Target, a glutaredoxin domain-containing protein from Bacillales: MKLYTKTICPKCLWVKSELENAGLAADLVNIDHDEEAKQAIVNAGFLSVPVLEADGKMIGDVKEIVSHIELIAQ

Starting antibody Fv, numbered sequentially along its heavy (H:) and light (L:) chains: VH: EVQLVQSGAEVKKPGESLKISCKGSGYTFTEYLLGWVRQMPGKGLEWMGIIGTEDSITRYSPSFQGQVTISADKSITTAYLQWSSLKASDTAMYYCARIRITNPSIAVDLWGQGTLVTVSS VL: DIVMTQTPLSSPVTLGQPASISCRSSQSLLDSNGRNYLSWLQQRPGQPPRLLIYEASNRFSGVPDRFSGSGAGTDFTLKISRVEAEDVGVYYCMQLFGLRYTFGGGTKVEIK

In silico complex, binder last:
């Protein structure tokens, strides 16, 4: 899994903590330092981070991301 | 100046309600998380909970879940800690603390001056 | 919750001599990206805590270089190379994993 982040992103930290508490790993991708990653989420229709990429799908709302994490961790 | 300024000391009786405050200034309030820490007299530090200052999402320590309410009002850059019914065992120093979020770095980098709460019959 | 065990409880030290504080966690504090979620705090008498070390070994801005942190995973150490009078106080380790923070019991450093 990938978690698209920015350098200053409190919501990204919340999502990261949900992954950690669920025992799940994700590669953190900081879009402030990766123009290709930034373009990838923009092309998928996302204007902000966090964005979780899992199984070829992108999820961009914190509540939806947390719900998805909970489903995976079942 | 970058600071967290807490409300003044409180003297209360058991069963009374209380809401103490922590005002952040000199920085962008919604870019950090805030948390509350208890220090009972002569004891160590205990983490109570944390709040996202923009969206008010909270996470409580198990020992404090259901015992206190943490809230924030981003329009006045202030976080709160409140009790609906104080107990004598709530007598302690209470600190607010700022969580610096520099992805990938995390640190608690700023502390309020503390609010002494005394609960006695 | 992750339990943090801190030793010693008290460290009386001769001025100018080194001090060493140990902290152990019940679980690894290493995240999937190789960072150790451990901080060291100093609380001088009558003052709020302040940050000394973050991510096990990084000195926070304005912290003197006589303070150093080391360790990884479950075992961590704070060292003061030459204790000064202003270093009197209580030192805490703190884990930051999963935003479910816990503290060590504290170590009182005092001049003997």
């Amino acid at each position: 899994m990938k978690l698209y982040t920015k350098t200053i992103c409190p919501k990204c930290l919340w999502v990261k903590s949900e992954l950690e508490n669920a025992g799940l790993a994700a590669d953190l991708v900081n879009i402030d330092h990766d123009e290709e990653a930034k373009q990838a989420i923009v092309n998928a229709g996302f204007l902000s981070v966090p964005v979780l990429e899992a199984d070829g799908k992108m999820i961009g709302d914190v509540k939806e991301i947390v719900s998805h994490i909970e489903l995976i961790a079942q | 100046e970058v600071q967290l300024v807490q409300s003044g000391a409180e003297v209360k009786k058991p069963g009374e309600s209380l809401k103490i405050s922590c005002k952040g200034s000199g920085y962008t309030f919604t870019e950090y998380l805030l948390g509350w820490v208890r220090q009972m007299p002569g004891k160590g530090l205990e983490w109570m909970g944390i709040i996202g200052t923009e969206d008010s999402i909270t996470r409580y320590s198990p020992s404090f879940q259901g015992q206190v309410t943490i809230s924030a009002d981003k329009s006045i850059t202030t976080a709160y800690l409140q009790w609906s019914s104080l107990k004598a065992s709530d007598t302690a120093m209470y600190y607010c603390a700022r969580i610096r979020i520099t992805n990938p770095s995390i640190a608690v980098d700023l502390w309020g001056q503390g609010t002494l709460v005394t609960v006695s019959s | 919750d992750i339990v943090m065990t801190q030793t010693p409880l008290s460290s009386p030290v001769t001025l100018g001599q080194p001090a060493s504080i140990s902290c152990r966690s019940s679980q690894s504090l290493l995240d999937s990206n190789g960072r150790n979620y451990l901080s060291w705090l100093q609380q001088r008498p009558g003052q709020p805590p302040r940050l000394l070390i973050y991510e096990a070994s990084n000195r926070f801005s304005g912290v003197p270089d006589r303070f150093s942190g080391s360790g990884a995973g479950t075992d961590f150490t704070l060292k003061i190379s030459r204790v000064e009078a202003e270093d009197v106080g209580v030192y805490y380790c703190m884990q930051l994993f999963g935003l479910r923070y816990t503290f060590g019991g504290g170590t009182k450093v005092e001049i003997k």

Every structure and every effect on binding described here is computed, not measured in an experiment.

## Trial 1: H:P104F

H:Pro104, in CDR-H3, has no consistent contact with the target and becomes phenylalanine. Predicted affinity increases over the starting design, and this variant becomes the reference, the design against which the next changes are made and compared. The ring lies against target Thr5, Cys12, Leu13, Lys16 and Leu28, probably covering a largely nonpolar patch between strand and helix that proline leaves open.

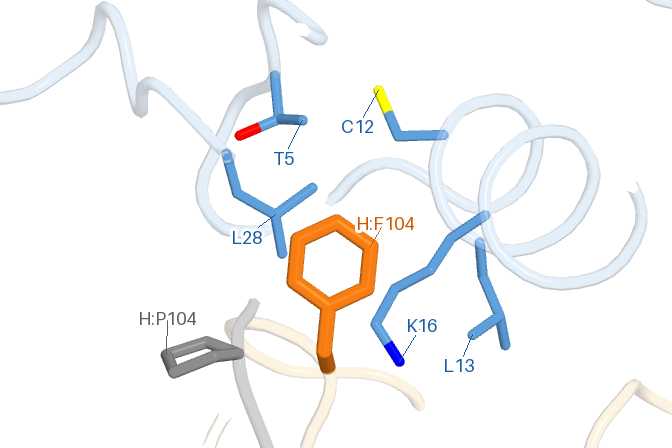
H:P104F with the old side chain in gray, the new one in orange, and target Thr5, Cys12, Leu13, Lys16 and Leu28 in blue. Only one of the repeated predictions is pictured each time, with dashes for its possible hydrogen bonds; the discussion ignores those that don't recur across predictions.

## Trial 2: H:R59Q

Glutamine replaces H:Arg59 of CDR-H2, which rests on target Trp14, hydrogen-bonds to Ser17 and forms a salt bridge with Glu18. The variant ranks far worse and is dropped. It has no reliable modelled pose, but a shorter, neutral side chain cannot keep the salt bridge, which is a likely cause.

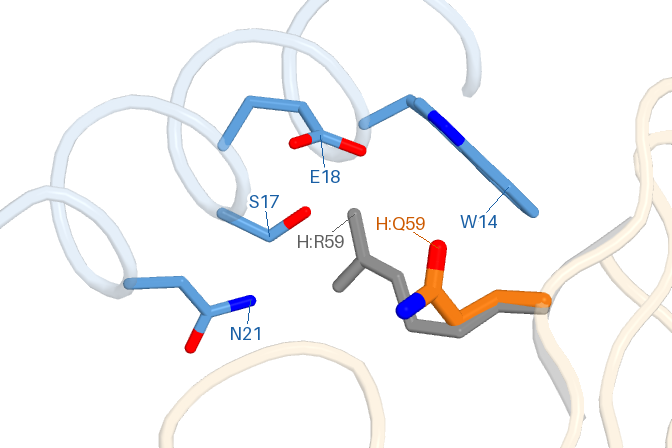
H:R59Q laid onto the reference pose, with target Trp14, Ser17, Glu18 and Asn21.

## Trial 3: H:G52L

H:Gly52 in CDR-H2, which only grazes target Trp14, becomes leucine. The modelled interaction gets stronger, and the change is kept. Leucine meets target Pro10, Lys11 and Trp14, apparently filling space that glycine leaves empty. Nearby, H:Ile50, H:Glu54 and H:Ile57 pick up contacts with target Trp14, Lys11 and Val62, respectively, while L:Tyr37 loses its hydrogen bond to target Lys16.

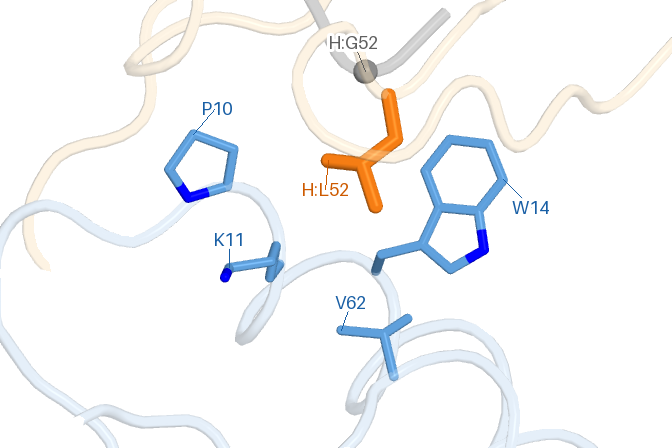
H:G52L beside target Pro10, Lys11, Trp14 and Val62.

## Trial 4: H:R59V and L:D31R

Valine replaces H:Arg59, the partner of target Trp14, Ser17 and Glu18. Arginine replaces L:Asp31 of CDR-L1, which forms a salt bridge with target Lys16 and sits near the like-charged Glu20. Predicted affinity decreases sharply, and neither change is kept. No dependable pose emerges. Each change removes a charge pairing, so either or both could be responsible.

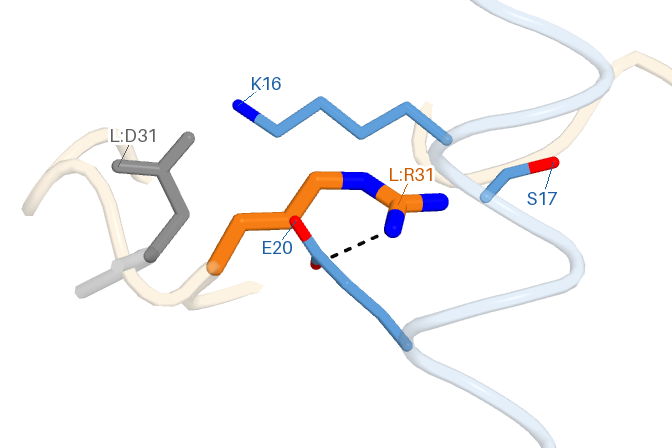
L:D31R with target Lys16, Ser17 and Glu20.

## Trial 5: H:I51M and L:S32K

H:Ile51, marginally in contact with target Trp14, becomes methionine, and L:Ser32, just brushing target Glu20, becomes lysine. The ranking is about the same, so the reference stands. H:Met51 remains peripheral, while L:Lys32 forms a salt bridge with target Asp27 and a hydrogen bond to the Ala26 backbone. Such bonds at the rim may do little more than replace interactions with water.

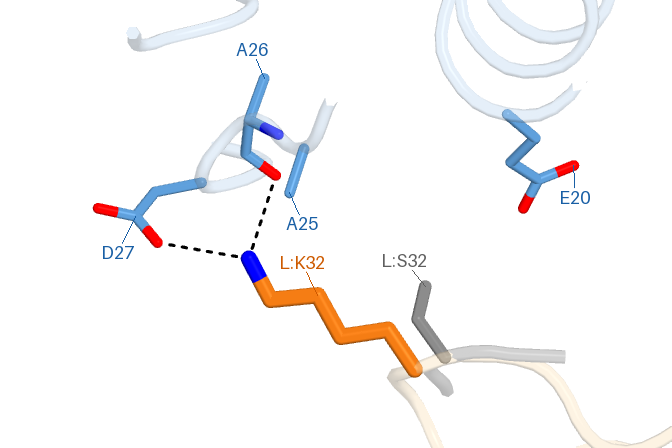
L:S32K near target Glu20, Ala25, Ala26 and Asp27.

## Trial 6: H:I51L and H:T58L

Leucine replaces both H:Ile51 and H:Thr58, CDR-H2 residues that scarcely reach target Trp14. The predicted effect is roughly neutral, and the pair is set aside. The leucines make equally little contact, suggesting that these side chains contribute little directly to the interface.

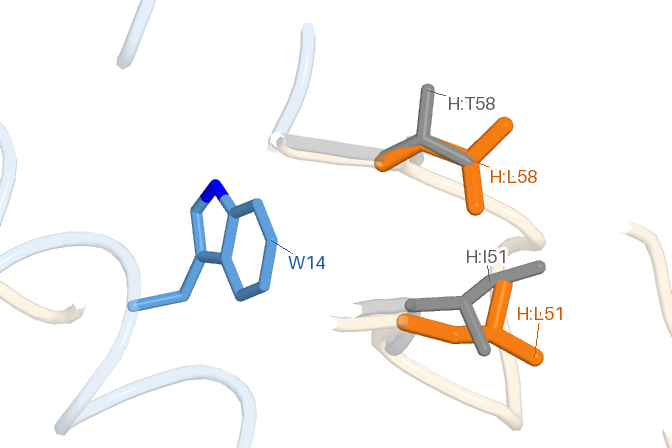
H:I51L and H:T58L with target Trp14.

## Trial 7: H:I106V

H:Ile106 in CDR-H3 sits against target Leu13 and is shortened to valine. Predicted affinity hardly moves, and isoleucine stays. Valine still reaches Leu13, so the extra methyl group seems dispensable for this nonpolar contact.

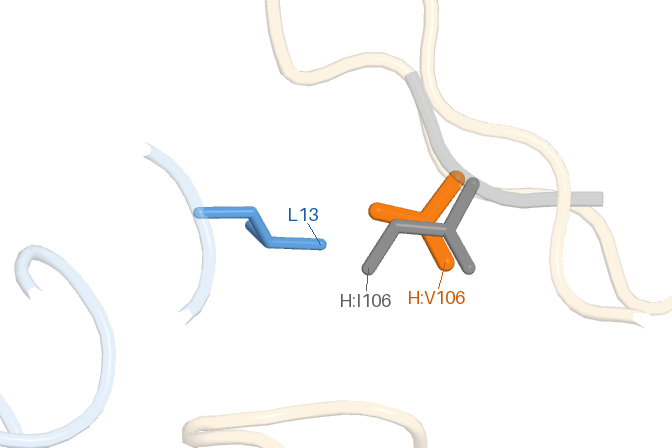
H:I106V next to target Leu13.

## Trial 8: H:F104I

Isoleucine takes the place of H:Phe104, whose ring contacts target Thr5, Cys12, Leu13, Lys16 and Leu28. The design ranks much lower and is discarded. H:Ile104 holds no lasting contact with the target. Hydrophobicity alone appears insufficient here, as a shorter, branched side chain lacks the ring's reach and flat face.

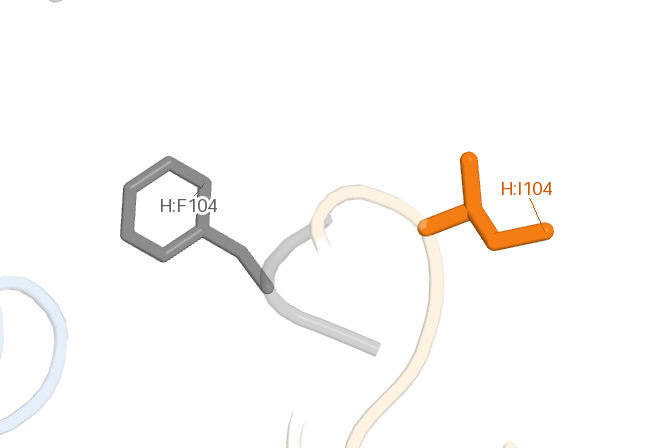
H:F104I, with the reference binder laid onto the variant's pose.

## Trial 9: H:L52W and L:L99M

H:Leu52, which lies against target Pro10, Lys11 and Trp14, becomes tryptophan. L:Leu99 of CDR-L3, against target Leu13, Trp14 and Ser17, becomes methionine. The predicted effect is strongly negative, and both leucines stay. The variant cannot be placed on the target with confidence. Tryptophan may be too bulky for its site, but the methionine could also contribute.

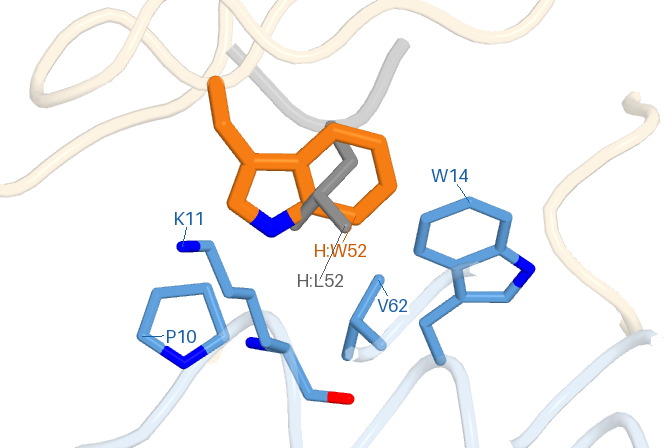
H:L52W with target Pro10, Lys11, Trp14 and Val62.

## Trial 10: L:D31F

L:Asp31, paired with target Lys16 and close to Glu20, becomes phenylalanine. The modelled interaction gets much weaker, leaving the reference as it is. The ring touches both target residues but complements neither charge. Trading a salt bridge for nonpolar bulk beside charged groups is the probable cost.

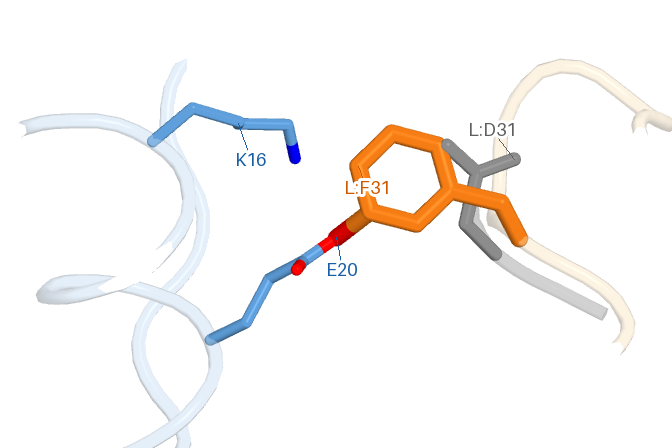
L:D31F beside target Lys16 and Glu20.

## Trial 11: H:I57Y and H:F104Y

Tyrosine replaces both H:Ile57, which contacts target Trp14, Val62 and Lys63, and H:Phe104, on the target patch around Leu13 and Leu28. The variant ranks about level with the reference and is not adopted. H:Tyr57 keeps only the Trp14 contact. H:Tyr104 rests on target Thr5 and Leu28 and hydrogen-bonds to Thr5, and L:Tyr37 regains its bond to target Lys16. These polar contacts may offset the lost packing, though the two changes cannot be judged separately.

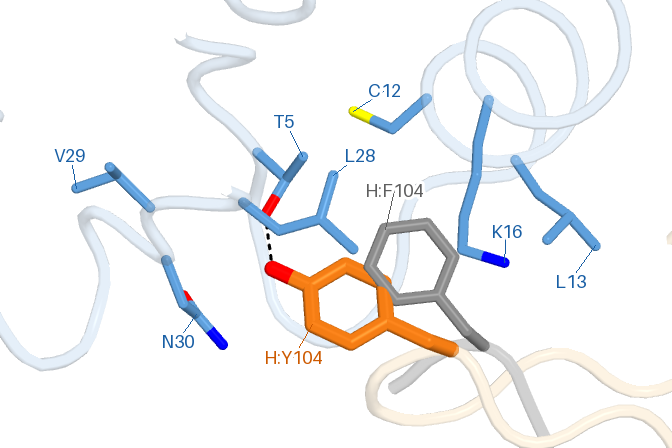
H:F104Y among target Thr5, Cys12, Leu13, Lys16, Leu28, Val29 and Asn30.

## Trial 12: H:I50E

H:Ile50 in CDR-H2 leans on target Trp14 and is changed to glutamate. Predicted affinity decreases greatly, and the change is rejected. Glutamate still touches Trp14, so the likely problem is chemical: a carboxylate is partly shielded from water without a positive partner on the target.

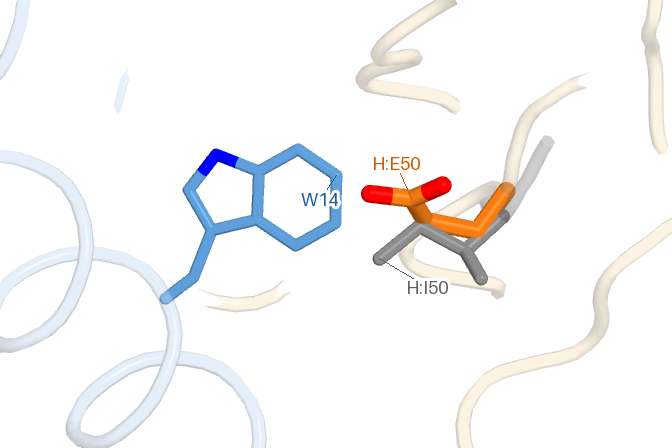
H:I50E next to target Trp14.

## Trial 13: H:F104A

H:Phe104 is cut back to alanine, removing the ring that meets target Thr5, Cys12, Leu13, Lys16 and Leu28. The variant ranks worse, so phenylalanine remains. Alanine makes no stable target contact, which supports the idea that this patch needs a ring. The contacts do not explain why it costs less than isoleucine.

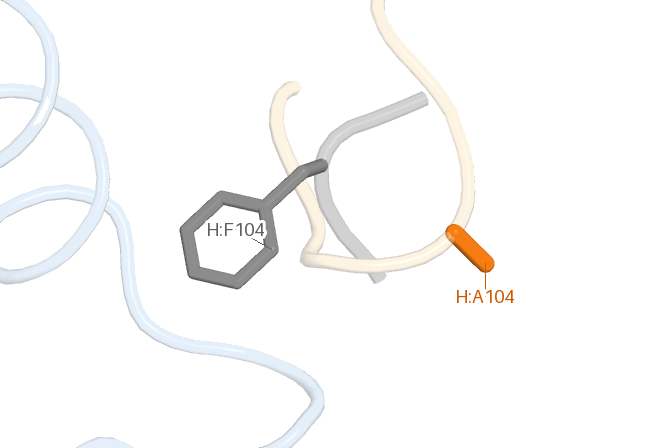
H:F104A, with the reference binder superimposed on the variant's pose.

## Trial 14: L:D31A

Alanine replaces L:Asp31, the acidic partner of target Lys16 and neighbour of Glu20. The predicted effect is negative, and aspartate is retained. Alanine only skims Glu20, and the salt bridge is gone. That bridge seems to outweigh any repulsion from Glu20, while the larger loss with phenylalanine suggests an added penalty for bulk.

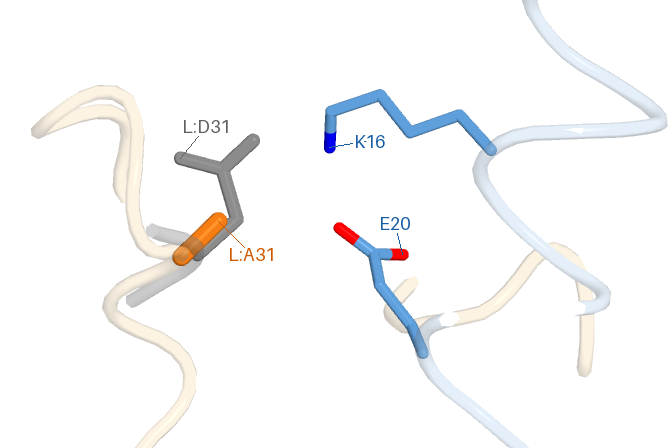
L:D31A with target Lys16 and Glu20.

## Trial 15: L:Y37P

L:Tyr37 of CDR-L1, only in faint contact with target Lys16 in the reference, becomes proline. The modelled interaction is essentially unchanged, and the change is not carried forward. Proline has no persistent target contact, but L:Ser32 now hydrogen-bonds to target Glu20, and L:Asn33 to target Lys16. The loop appears to adjust without net gain.

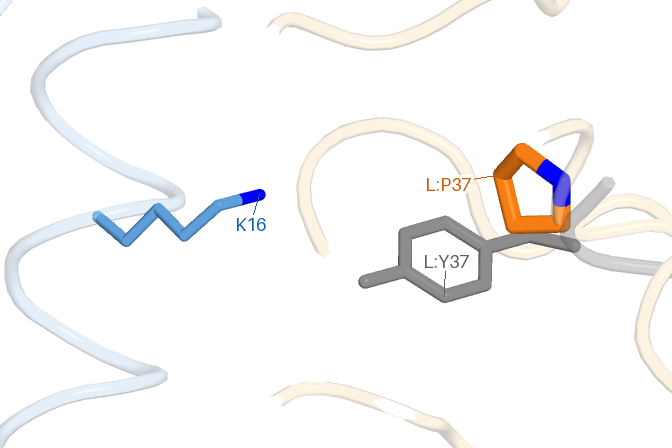
L:Y37P shown with target Lys16.

## Trial 16: H:I50Y

H:Ile50, in contact with target Trp14, now becomes tyrosine. This design ranks far lower and is dropped. Tyrosine also touches Trp14, so lost contact does not explain the result. Taken with the glutamate variant, it suggests that the site suits a moderately sized, nonpolar side chain.

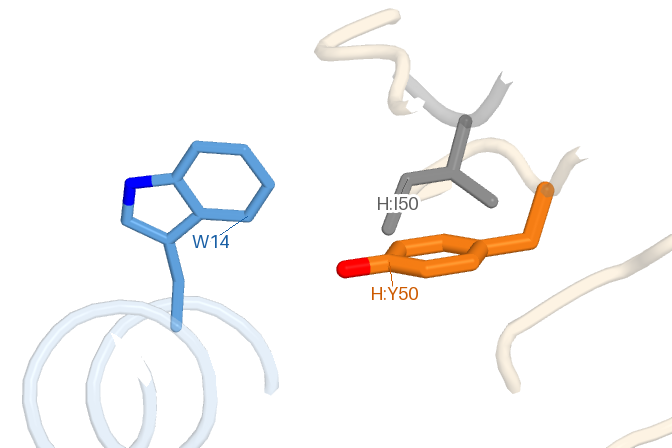
H:I50Y beside target Trp14.

## Trial 17: H:T102R

Arginine replaces H:Thr102 of CDR-H3, which hardly reaches target Thr7. Predicted affinity increases, and the variant becomes the reference. H:Arg102 lies against Thr7 without forming a salt bridge, so the gain probably comes from the reach of its long side chain more than from its charge.

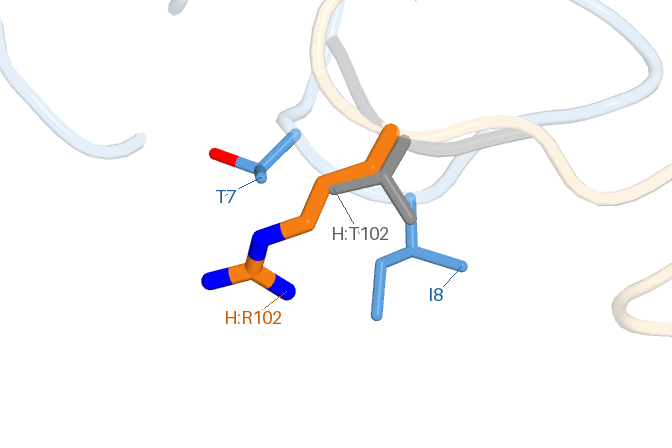
H:T102R near target Thr7 and Ile8.

## Trial 18: H:I51Y and L:F97R

H:Ile51, at the fringe of target Trp14, becomes tyrosine, and L:Phe97 of CDR-L3, which only grazes target Glu20 in the reference, becomes arginine. The variant ranks higher, and both changes are kept. L:Arg97 forms a salt bridge with Glu20, while H:Tyr51 stays peripheral. CDR-H2 contacts also shift: H:Asp55 gains target Lys11 and Val62, as H:Ile50 leaves Trp14 and H:Ile57 leaves Val62. The salt bridge is a plausible contributor, but neither change is tested alone.

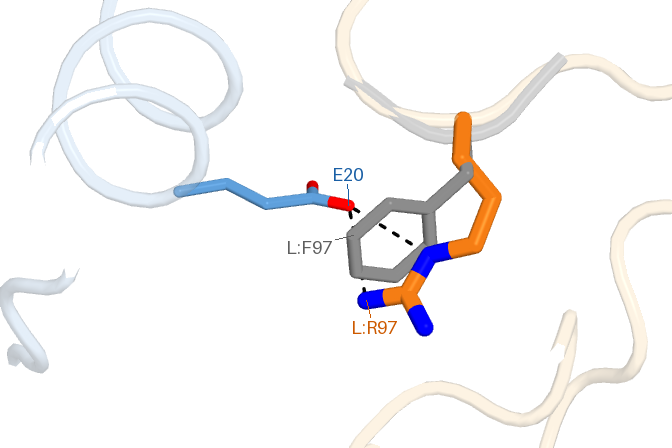
L:F97R with target Glu20.

## The best design

The best design carries H:I51Y, H:G52L, H:T102R, H:P104F and L:F97R. It ranks far better than the start, and its interface is predicted with confidence.

Final sequence: VH: EVQLVQSGAEVKKPGESLKISCKGSGYTFTEYLLGWVRQMPGKGLEWMGIYLTEDSITRYSPSFQGQVTISADKSITTAYLQWSSLKASDTAMYYCARIRIRNFSIAVDLWGQGTLVTVSS VL: DIVMTQTPLSSPVTLGQPASISCRSSQSLLDSNGRNYLSWLQQRPGQPPRLLIYEASNRFSGVPDRFSGSGAGTDFTLKISRVEAEDVGVYYCMQLRGLRYTFGGGTKVEIK

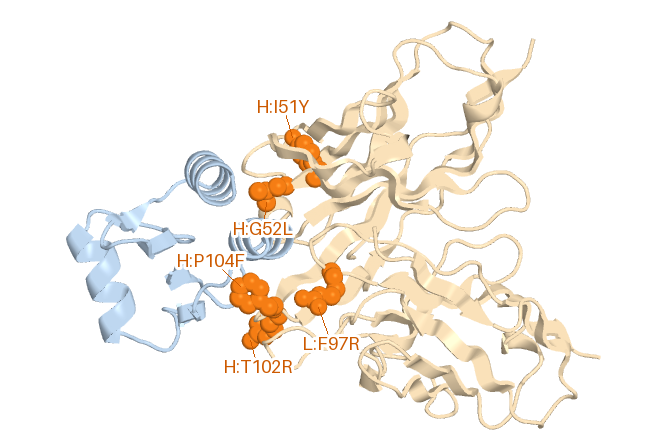
The final complex, with the target in pale blue, the binder in pale orange, and side chains that differ from the start as orange spheres.

## What this target wants

The predictions favor nonpolar cover for target Pro10, Leu13 and Trp14, supplied by H:Leu33, H:Leu52, H:Ile57, H:Ile101, H:Ile106 and L:Leu99, with an aromatic ring at H:104 extending to target Thr5 and Leu28. At target Thr7, they favor a long side chain at H:102, beside the backbone hydrogen bond from H:Asn103.

Around this core they favor complementary charges: H:Arg59 for target Glu18, L:Asp31 for target Lys16 and, less certainly, L:Arg97 for target Glu20. Positions H:51, H:58, L:32 and L:37 appear tolerant, and valine serves at H:106. The changes to avoid are removing the ring at H:104, giving up the charge at H:59 or L:31, placing an acidic or large aromatic residue at H:50 and, possibly, enlarging H:52 to tryptophan.